User: The target is an acyl-CoA thioesterase from Actinomycetota.

Target sequence: MVAPRDDGNTGGGGSPASIVVQRRIEWPDTDASGMYHNTAAFRFIEVAETALLDRLGFVHAIYGRHPRVHLEADFLRPLRFRDMVDIHLTVENVGRTSVTYAFEMRSENEVAVRGRAVAVLLSEAGGKPVPWPEEHRRRLLTAGPQRGERLAEA

Starting binder: SEEDKEYERMLELYFLYILDENGGDKEVLLEKFVEMIKMILNSNGYSDEEKYRKIKSAIRVYEKVVS

Here is the predicted structure of the unmutated complex.
Amino acid sequence: MVAPRDDGNTGGGGSPASIVVQRRIEWPDTDASGMYHNTAAFRFIEVAETALLDRLGFVHAIYGRHPRVHLEADFLRPLRFRDMVDIHLTVENVGRTSVTYAFEMRSENEVAVRGRAVAVLLSEAGGKPVPWPEEHRRRLLTAGPQRGERLAEA
Amino acid sequence: SEEDKEYERMLELYFLYILDENGGDKEVLLEKFVEMIKMILNSNGYSDEEKYRKIKSAIRVYEKVVS
Repeated sequence: MVAPRDDGNTGGGGSPASIVVQRRIEWPDTDASGMYHNTAAFRFIEVAETALLDRLGFVHAIYGRHPRVHLEADFLRPLRFRDMVDIHLTVENVGRTSVTYAFEMRSENEVAVRGRAVAVLLSEAGGKPVPWPEEHRRRLLTAGPQRGERLAEA
Repeated sequence: SEEDKEYERMLELYFLYILDENGGDKEVLLEKFVEMIKMILNSNGYSDEEKYRKIKSAIRVYEKVVS
């Protein structure tokens, strides 16, 4: 079923929820050479997802109940200690019990990391997969760009 | 072990996600399972013992989900 398209509502439809959060590459995020360590991508994506869900108004309702079950990423350009990155996170799809985010990490307006992450909604921590409540599903699919986070620009 | 249980739980959720996205198609699940085994074997970040343990866990979870 192609639920997101509605010919009678083309001029007023929302866009998928998205956010941009800014972070700096710090020493714990790098390997011994000063290059970005791929495991730090989990932290940055988690930061962006948490901020997005907070803007949508339901982060507390699902915290601890939406583990990530899949992550894929292409590392396209090097990132180094002290680089400033913008993490772009966009809802790409909402399945019955899952949400797929497309993400990009950009430095100096160039994409350095690109990928997708999948989370599954559980009935409770450690519980069973459950369908998204319709209100949350609608917000994920239609809430559009949310207010981001920027580091202080002293 | 506790680490193995958490890994198996995450694998189970991933396999269930695959089924949900593909209308319960067990052929797609099998393809993803094989892909996962290949990725574990080809990893440069795992010792042989870690590969063995992860593959055992993946098989156990696949058999649980497909049954």

Expert: The structures and outcomes discussed here are a model's predictions, plausible but untested by experiment.

User: In the binder's first helix, Arg9 hydrogen-bonds to the target's Gly127 backbone, and Tyr14 rests on its Val69 and His70. What if we swap arginine 9 to tyrosine and tyrosine 14 to leucine?

Expert: Predicted binding is weaker, and the mutant has no reliable pose. Losing either a flexible hydrogen-bond donor or a broad ring could be responsible.

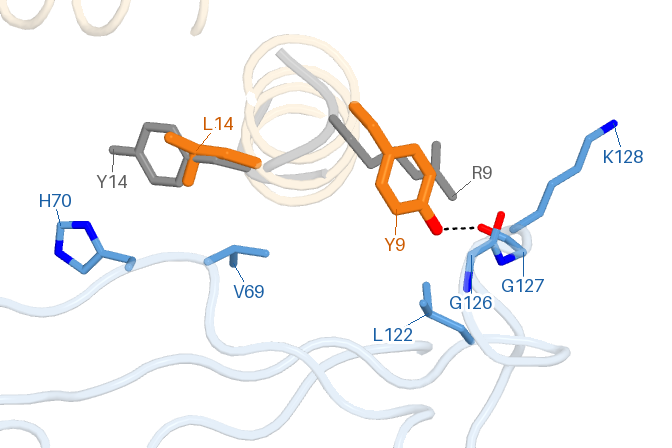
Arginine 9 to tyrosine and tyrosine 14 to leucine near the target's Gly127, Val69 and His70, with old side chains gray, new ones orange and target residues blue. Throughout, dashed lines are the polar contacts of just the one model drawn; the text counts only contacts that most of the models share.

User: What about arginine 9 to isoleucine, with tyrosine 17 to phenylalanine? Tyr17 lies against the target's Ser98 and Val118.

Expert: This comes out behind in the prediction, with its placement uncertain. Isoleucine's side chain cannot hydrogen-bond to the target's Gly127, which may matter.

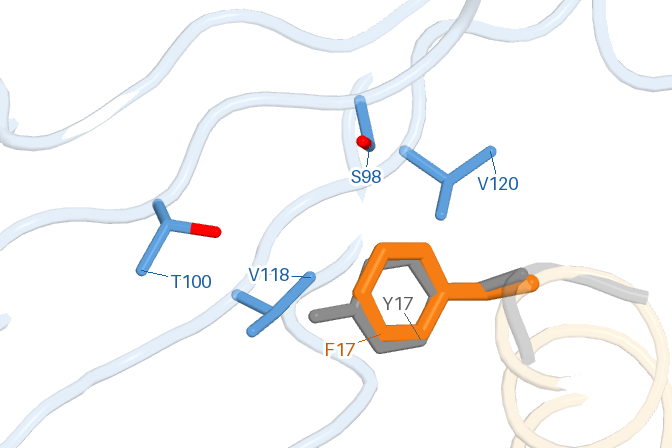
Tyrosine 17 to phenylalanine, beside the target's Ser98 and Val118.

User: Binder Asp20 forms a salt bridge with the target's Arg96 and a hydrogen bond with its Thr97. How does aspartate 20 to glutamate fare, with tyrosine 14 to histidine?

Expert: Predicted binding is much weaker, and no dependable pose emerges. Glutamate keeps the charge but might overreach, while histidine offers less nonpolar surface than tyrosine.

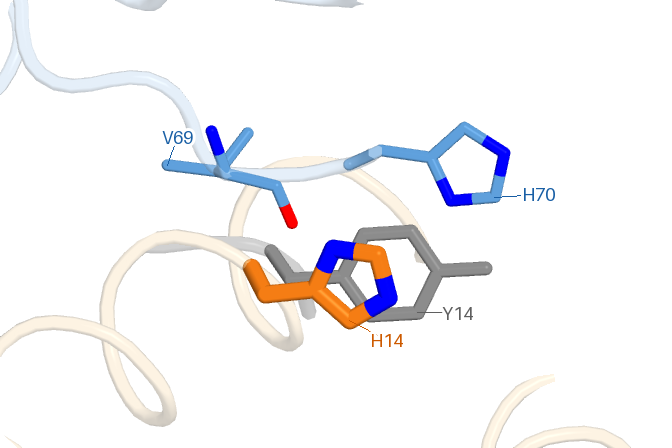
Tyrosine 14 to histidine, beside the target's Val69 and His70.

User: Binder Leu13 nestles against the target's Val69, Leu122 and Pro129, while Glu21 only grazes its Asn93, Gly95 and Ser98. Suppose we swap leucine 13 to asparagine and glutamate 21 to glutamine?

Expert: The pair is predicted to be strongly deleterious. The pose is unreliable, but a polar amide probably suits that hydrophobic patch poorly.

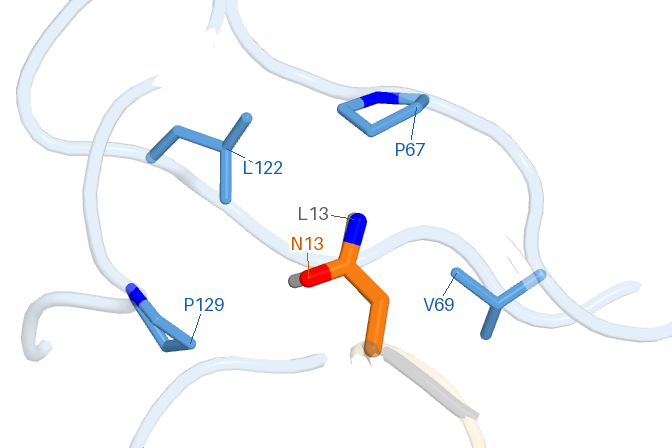
Leucine 13 to asparagine, overlaid on the earlier pose, near the target's Val69, Leu122 and Pro129.

User: And tyrosine 14 to phenylalanine, with glutamate 21 to tyrosine?

Expert: That mutant falls far behind in the prediction. With no trustworthy pose, the missing hydroxyl at 14 and the added bulk at 21 are both suspects.

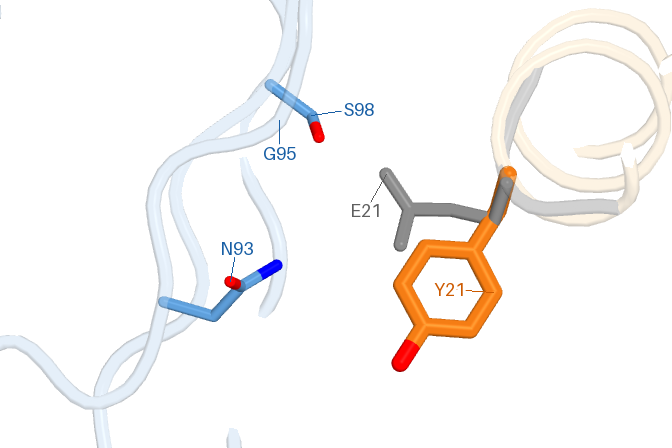
Glutamate 21 to tyrosine, overlaid on the earlier pose, near the target's Asn93, Gly95 and Ser98.

User: Both Leu13 and Tyr14 touch the target's Val69. What about leucine 13 to isoleucine and tyrosine 14 to glutamine?

Expert: Predicted binding is far weaker, and the model cannot place the binder with confidence. Reshaping one side chain and removing its neighbor's ring may spoil their shared packing.

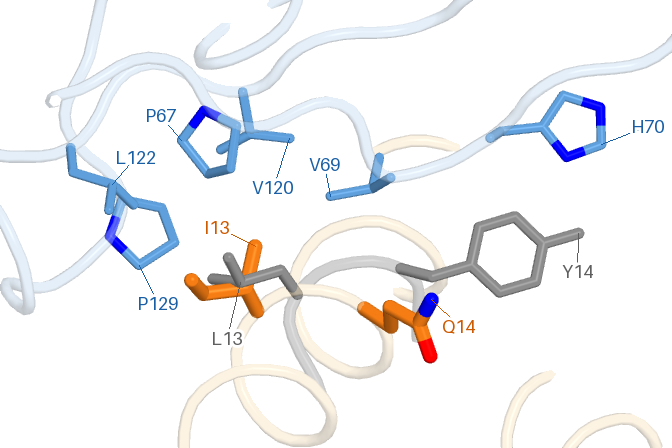
Leucine 13 to isoleucine and tyrosine 14 to glutamine, near the target's Val69, His70 and Leu122.

User: How about arginine 9 to tryptophan, with glutamate 21 to glutamine?

Expert: It comes out well behind in the prediction, with no settled pose. A rigid ring may be unable to reach the target's Gly127 backbone as arginine does.

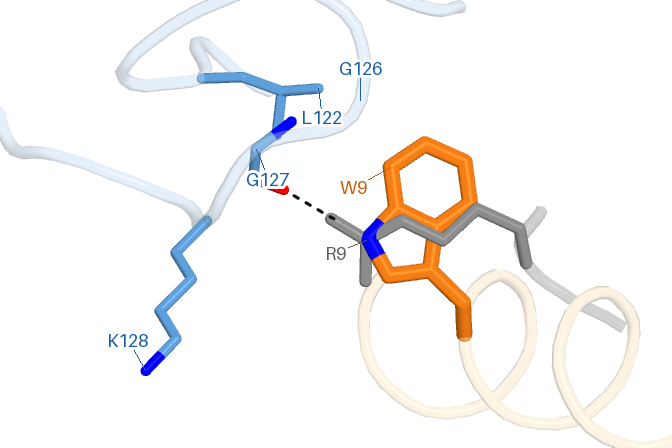
Arginine 9 to tryptophan, near the target's Gly126, Gly127 and Lys128.

User: Binder Leu16, like Leu13, leans on the target's Pro129. What happens with leucine 13 to valine and leucine 16 to isoleucine?

Expert: Together they are predicted to be highly deleterious, and the pose is doubtful. Both new residues branch near the backbone, which suits a helix less well and could alter the fit.

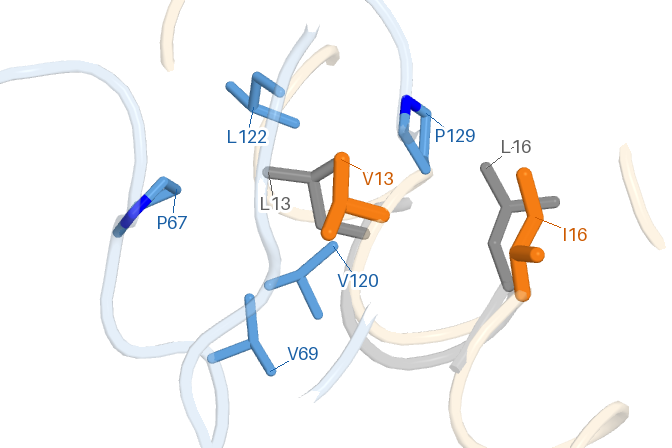
Leucine 13 to valine and leucine 16 to isoleucine, near the target's Val69, Leu122 and Pro129.

User: Met36, in the binder's second helix, has no steady target contact. What about methionine 36 to lysine, with glutamate 21 to aspartate?

Expert: Predicted binding is stronger, so this becomes the working design. Lys36 hydrogen-bonds to the target's His70, while Asp21 makes no lasting contact. Binder Met39 now packs against the target's His70 and Glu72, although binder Glu35 approaches the like-charged Glu72. Engaging the second helix probably helps, but neither swap is tested alone.

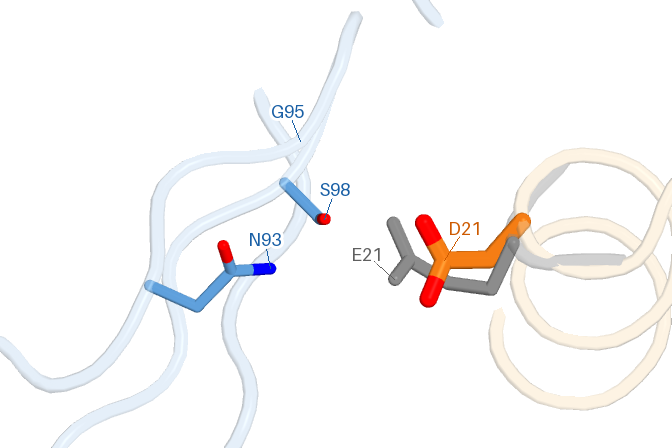
Glutamate 21 to aspartate, near the target's Asn93, Gly95 and Ser98.

User: Binder Met10 sits on the target's Pro67. Suppose we swap methionine 10 to arginine and tyrosine 14 to tryptophan?

Expert: This trails the working design in the prediction and lacks a credible pose. Charge may be unwelcome on the proline, or the larger ring may not fit.

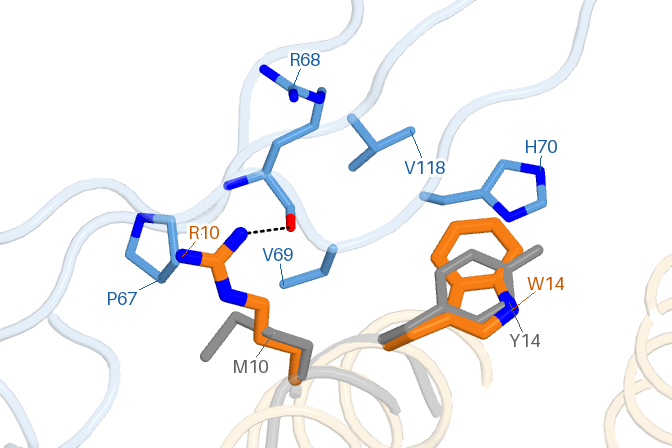
Methionine 10 to arginine and tyrosine 14 to tryptophan, near the target's Pro67, Val69 and His70.

User: What about leucine 13 to glutamine and methionine 39 to valine, at the target's Leu122 patch and His70 respectively?

Expert: Predicted binding is much weaker. The placement is uncertain, though a polar residue at 13 is again a likely burden.

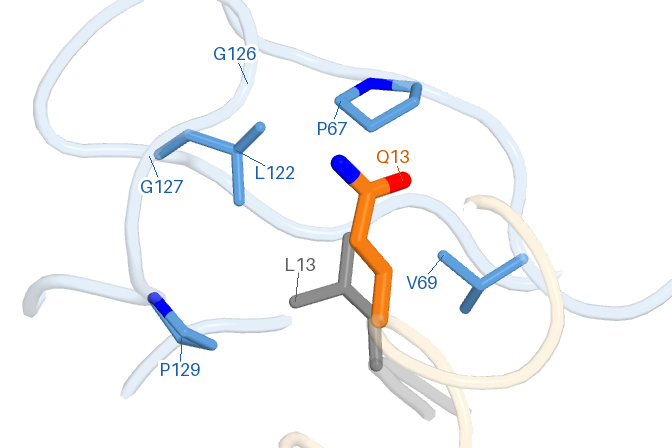
Leucine 13 to glutamine, near the target's Val69, Leu122 and Pro129.

User: Neither Glu3 nor Leu30 of the binder steadily touches the target. How do glutamate 3 to glutamine and leucine 30 to alanine fare?

Expert: They are predicted to be neutral and are not kept. The new residues also stay clear of the target, which likely explains it.

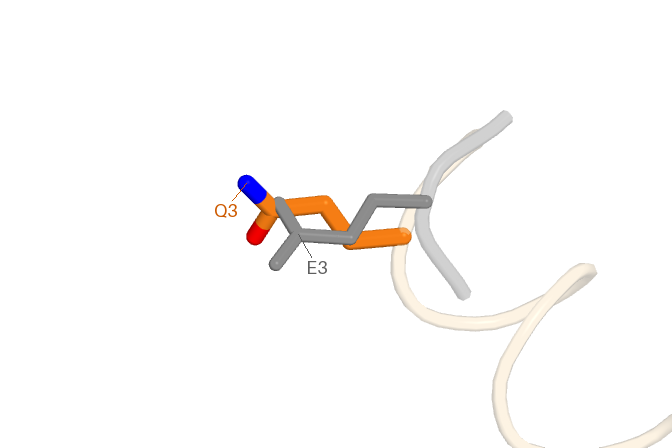
Glutamate 3 to glutamine, with no target residue near enough to show.

User: Binder Tyr17 covers the target's Ser98 and Val118, and Gly45, in a binder loop, brushes its His37 and Asn38. What about tyrosine 17 to alanine and glycine 45 to phenylalanine?

Expert: This mutant comes out far ahead in the prediction and becomes the working design. Phe45 packs against the target's Asn38 and Phe75, while Ala17 just skims its Ser98 and Val120. Binder Met10, Tyr14 and Asp20 gain packing on the target's Val69, Val118 and Arg96, respectively. Asp21 now rests on the target's Gly95 and hydrogen-bonds to its Ser98 and Arg96 backbone. Alanine may let the helix settle closer while phenylalanine adds an anchor, but their shares cannot be separated.

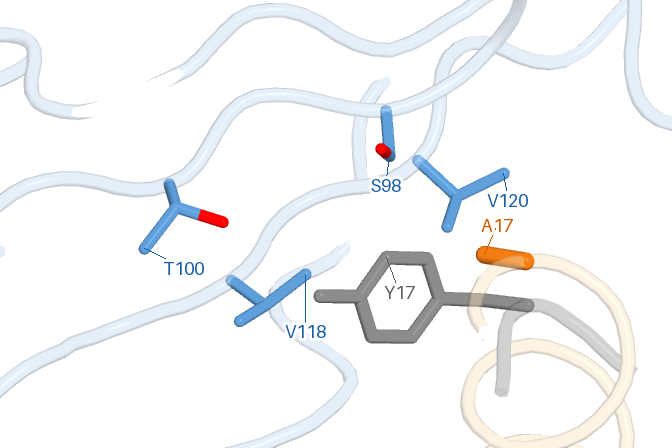
Tyrosine 17 to alanine, near the target's Ser98, Val118 and Val120.

User: With Asp21 holding those bonds, what do leucine 13 to valine and aspartate 21 to serine do?

Expert: They are predicted to be strongly deleterious. The pose shifts: Val13 retains only the target's Leu122, and Ser21 lies on its Val118. Binder Asp20 gains backbone hydrogen bonds, but Arg9 and Met10 lose their contacts. The shorter side chains seem unable to hold the helix in place.

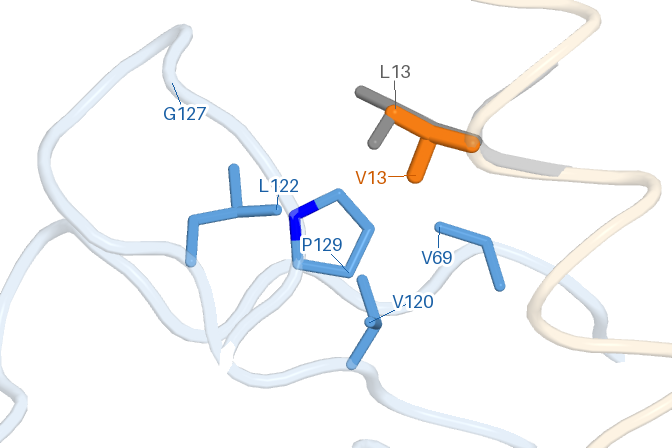
Leucine 13 to valine, with the old binder overlaid on the new pose, near the target's Val69, Leu122 and Pro129.

User: And tyrosine 14 to histidine, with aspartate 21 to glutamate? Tyr14 currently spans the target's Val69, His70 and Val118.

Expert: Predicted binding is far weaker. His14 loses the target's Val118, and Glu21 keeps its Gly95 and Ser98 but misses the Arg96 backbone. Either loss could contribute.

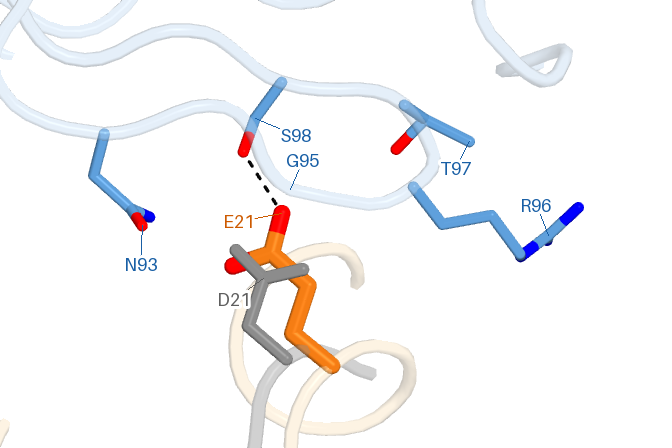
Aspartate 21 to glutamate, beside the target's Gly95, Arg96 and Ser98.

User: Binder Lys36 bonds to the target's His70, and Phe45 touches its Asn38 and Phe75. What about lysine 36 to arginine and phenylalanine 45 to isoleucine?

Expert: The prediction is about level, so the working design stays. Arg36 preserves the hydrogen bond, and Ile45 contacts only the target's Asn38, suggesting that an aromatic ring is optional here.

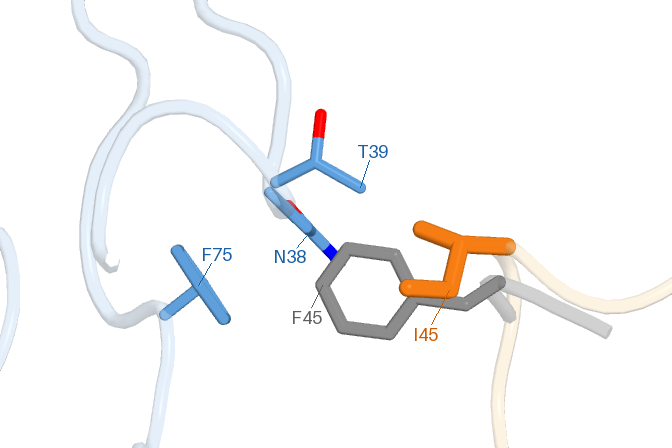
Phenylalanine 45 to isoleucine, near the target's Asn38, Thr39 and Phe75.

User: Suppose we swap aspartate 21 to glutamine and methionine 39 to histidine, where Met39 meets the target's His70 and Glu72?

Expert: This is predicted to be neutral and is not carried forward. His39 makes no steady contact, and the binder loses Met10's packing on Pro67, Asp20's salt bridge and Lys36's hydrogen bond. However, Gln21 hydrogen-bonds to the target's Asn93, Ser98 and Thr100, and Asp20 to the backbone of its Arg96 and Thr97, which may compensate.

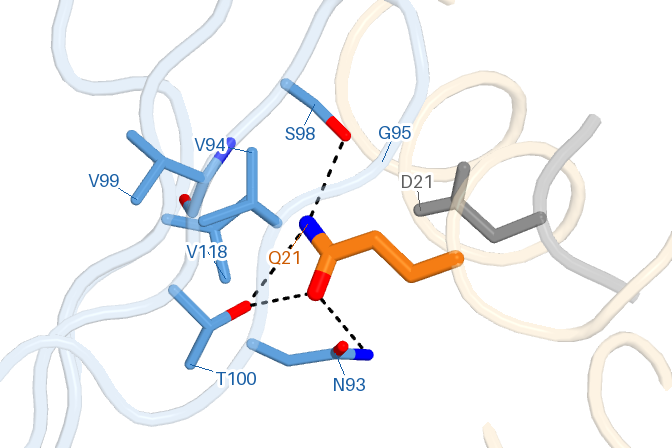
Aspartate 21 to glutamine, beside the target's Asn93, Ser98 and Thr100.

User: At the same positions, what about aspartate 21 to tyrosine and methionine 39 to glycine?

Expert: The mutant lands far behind in the prediction. Tyr21 lies on the target's Asn93 and Gly95 without hydrogen bonds, Gly39 has no stable contact, and binder Arg9 loses its bond. Nothing appears to offset these losses, and glycine may also loosen the helix.

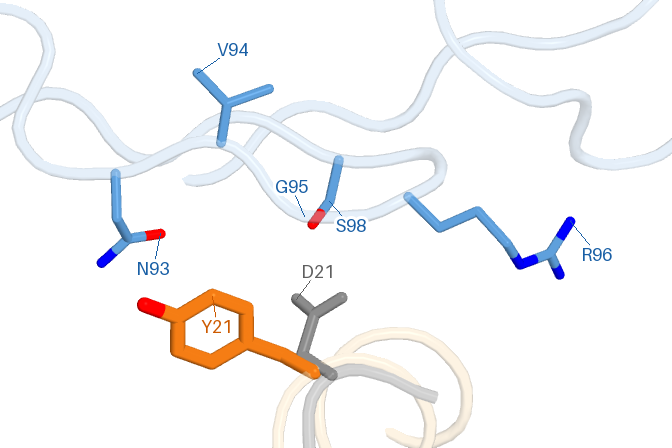
Aspartate 21 to tyrosine, beside the target's Asn93, Gly95 and Ser98.

User: How about aspartate 21 to serine and lysine 36 to aspartate, both hydrogen-bonding positions?

Expert: Predicted binding is much weaker. Ser21 and Asp36 make only glancing contacts, while binder Met10 and Met39 come off the target's Pro67 and His70. Both replacements are probably too short to keep the original bonds.

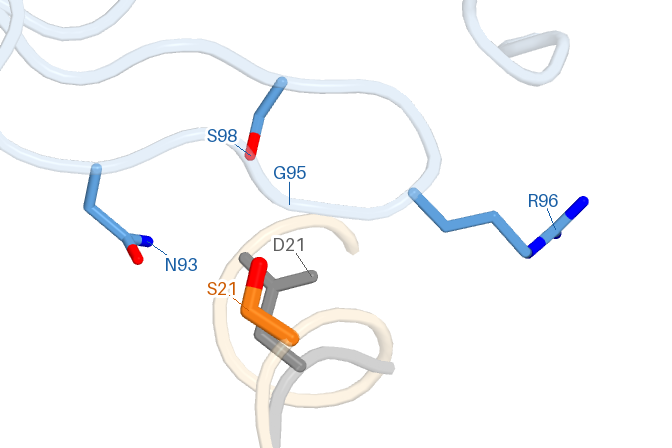
Aspartate 21 to serine, near the target's Asn93, Gly95 and Ser98.

User: Which design is best overall?

Expert: The working design with Ala17, Asp21, Lys36 and Phe45, which is far ahead of the start in the prediction and has a confidently modelled interface: SEEDKEYERMLELYFLAILDDNGGDKEVLLEKFVEKIKMILNSNFYSDEEKYRKIKSAIRVYEKVVS

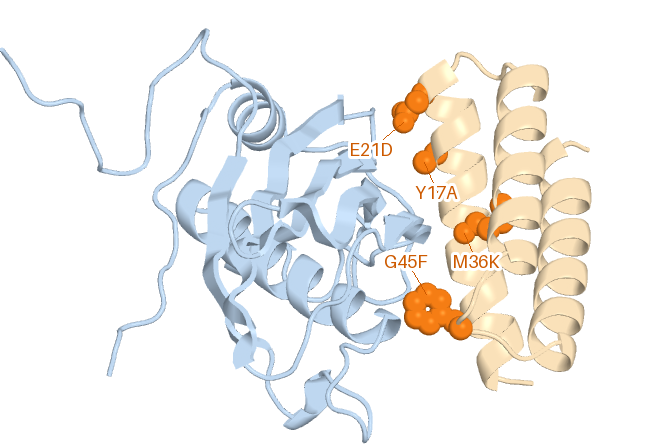
The final complex, with the target pale blue, the binder pale orange and the changed side chains as orange spheres.

User: So what does this target want from a binder?

Expert: The predictions favor a first helix that lays Met10, Leu13 and Tyr14 across the target's Pro67, Val69, His70, Val118, Leu122 and Pro129, with Arg9 bonding to its Gly127 backbone. Binder Asp20 pairs with the target's Arg96, and position 21 suits a side chain that makes several hydrogen bonds around its Ser98, such as aspartate or perhaps glutamine. A small residue at 17 is favored together with a sizable hydrophobic one at 45. Position 36 suits lysine or arginine reaching the target's His70, supported by binder Met39.

Since the swaps come in pairs, the cautions are inferences: avoid polar or beta-branched residues at 13, replacing Arg9 or Tyr14, serine or tyrosine at 21, and a short acid at 36. Binder Lys32 and Glu35 remain near like charges on the target's Arg116 and Glu72, and relieving those pairings is untested.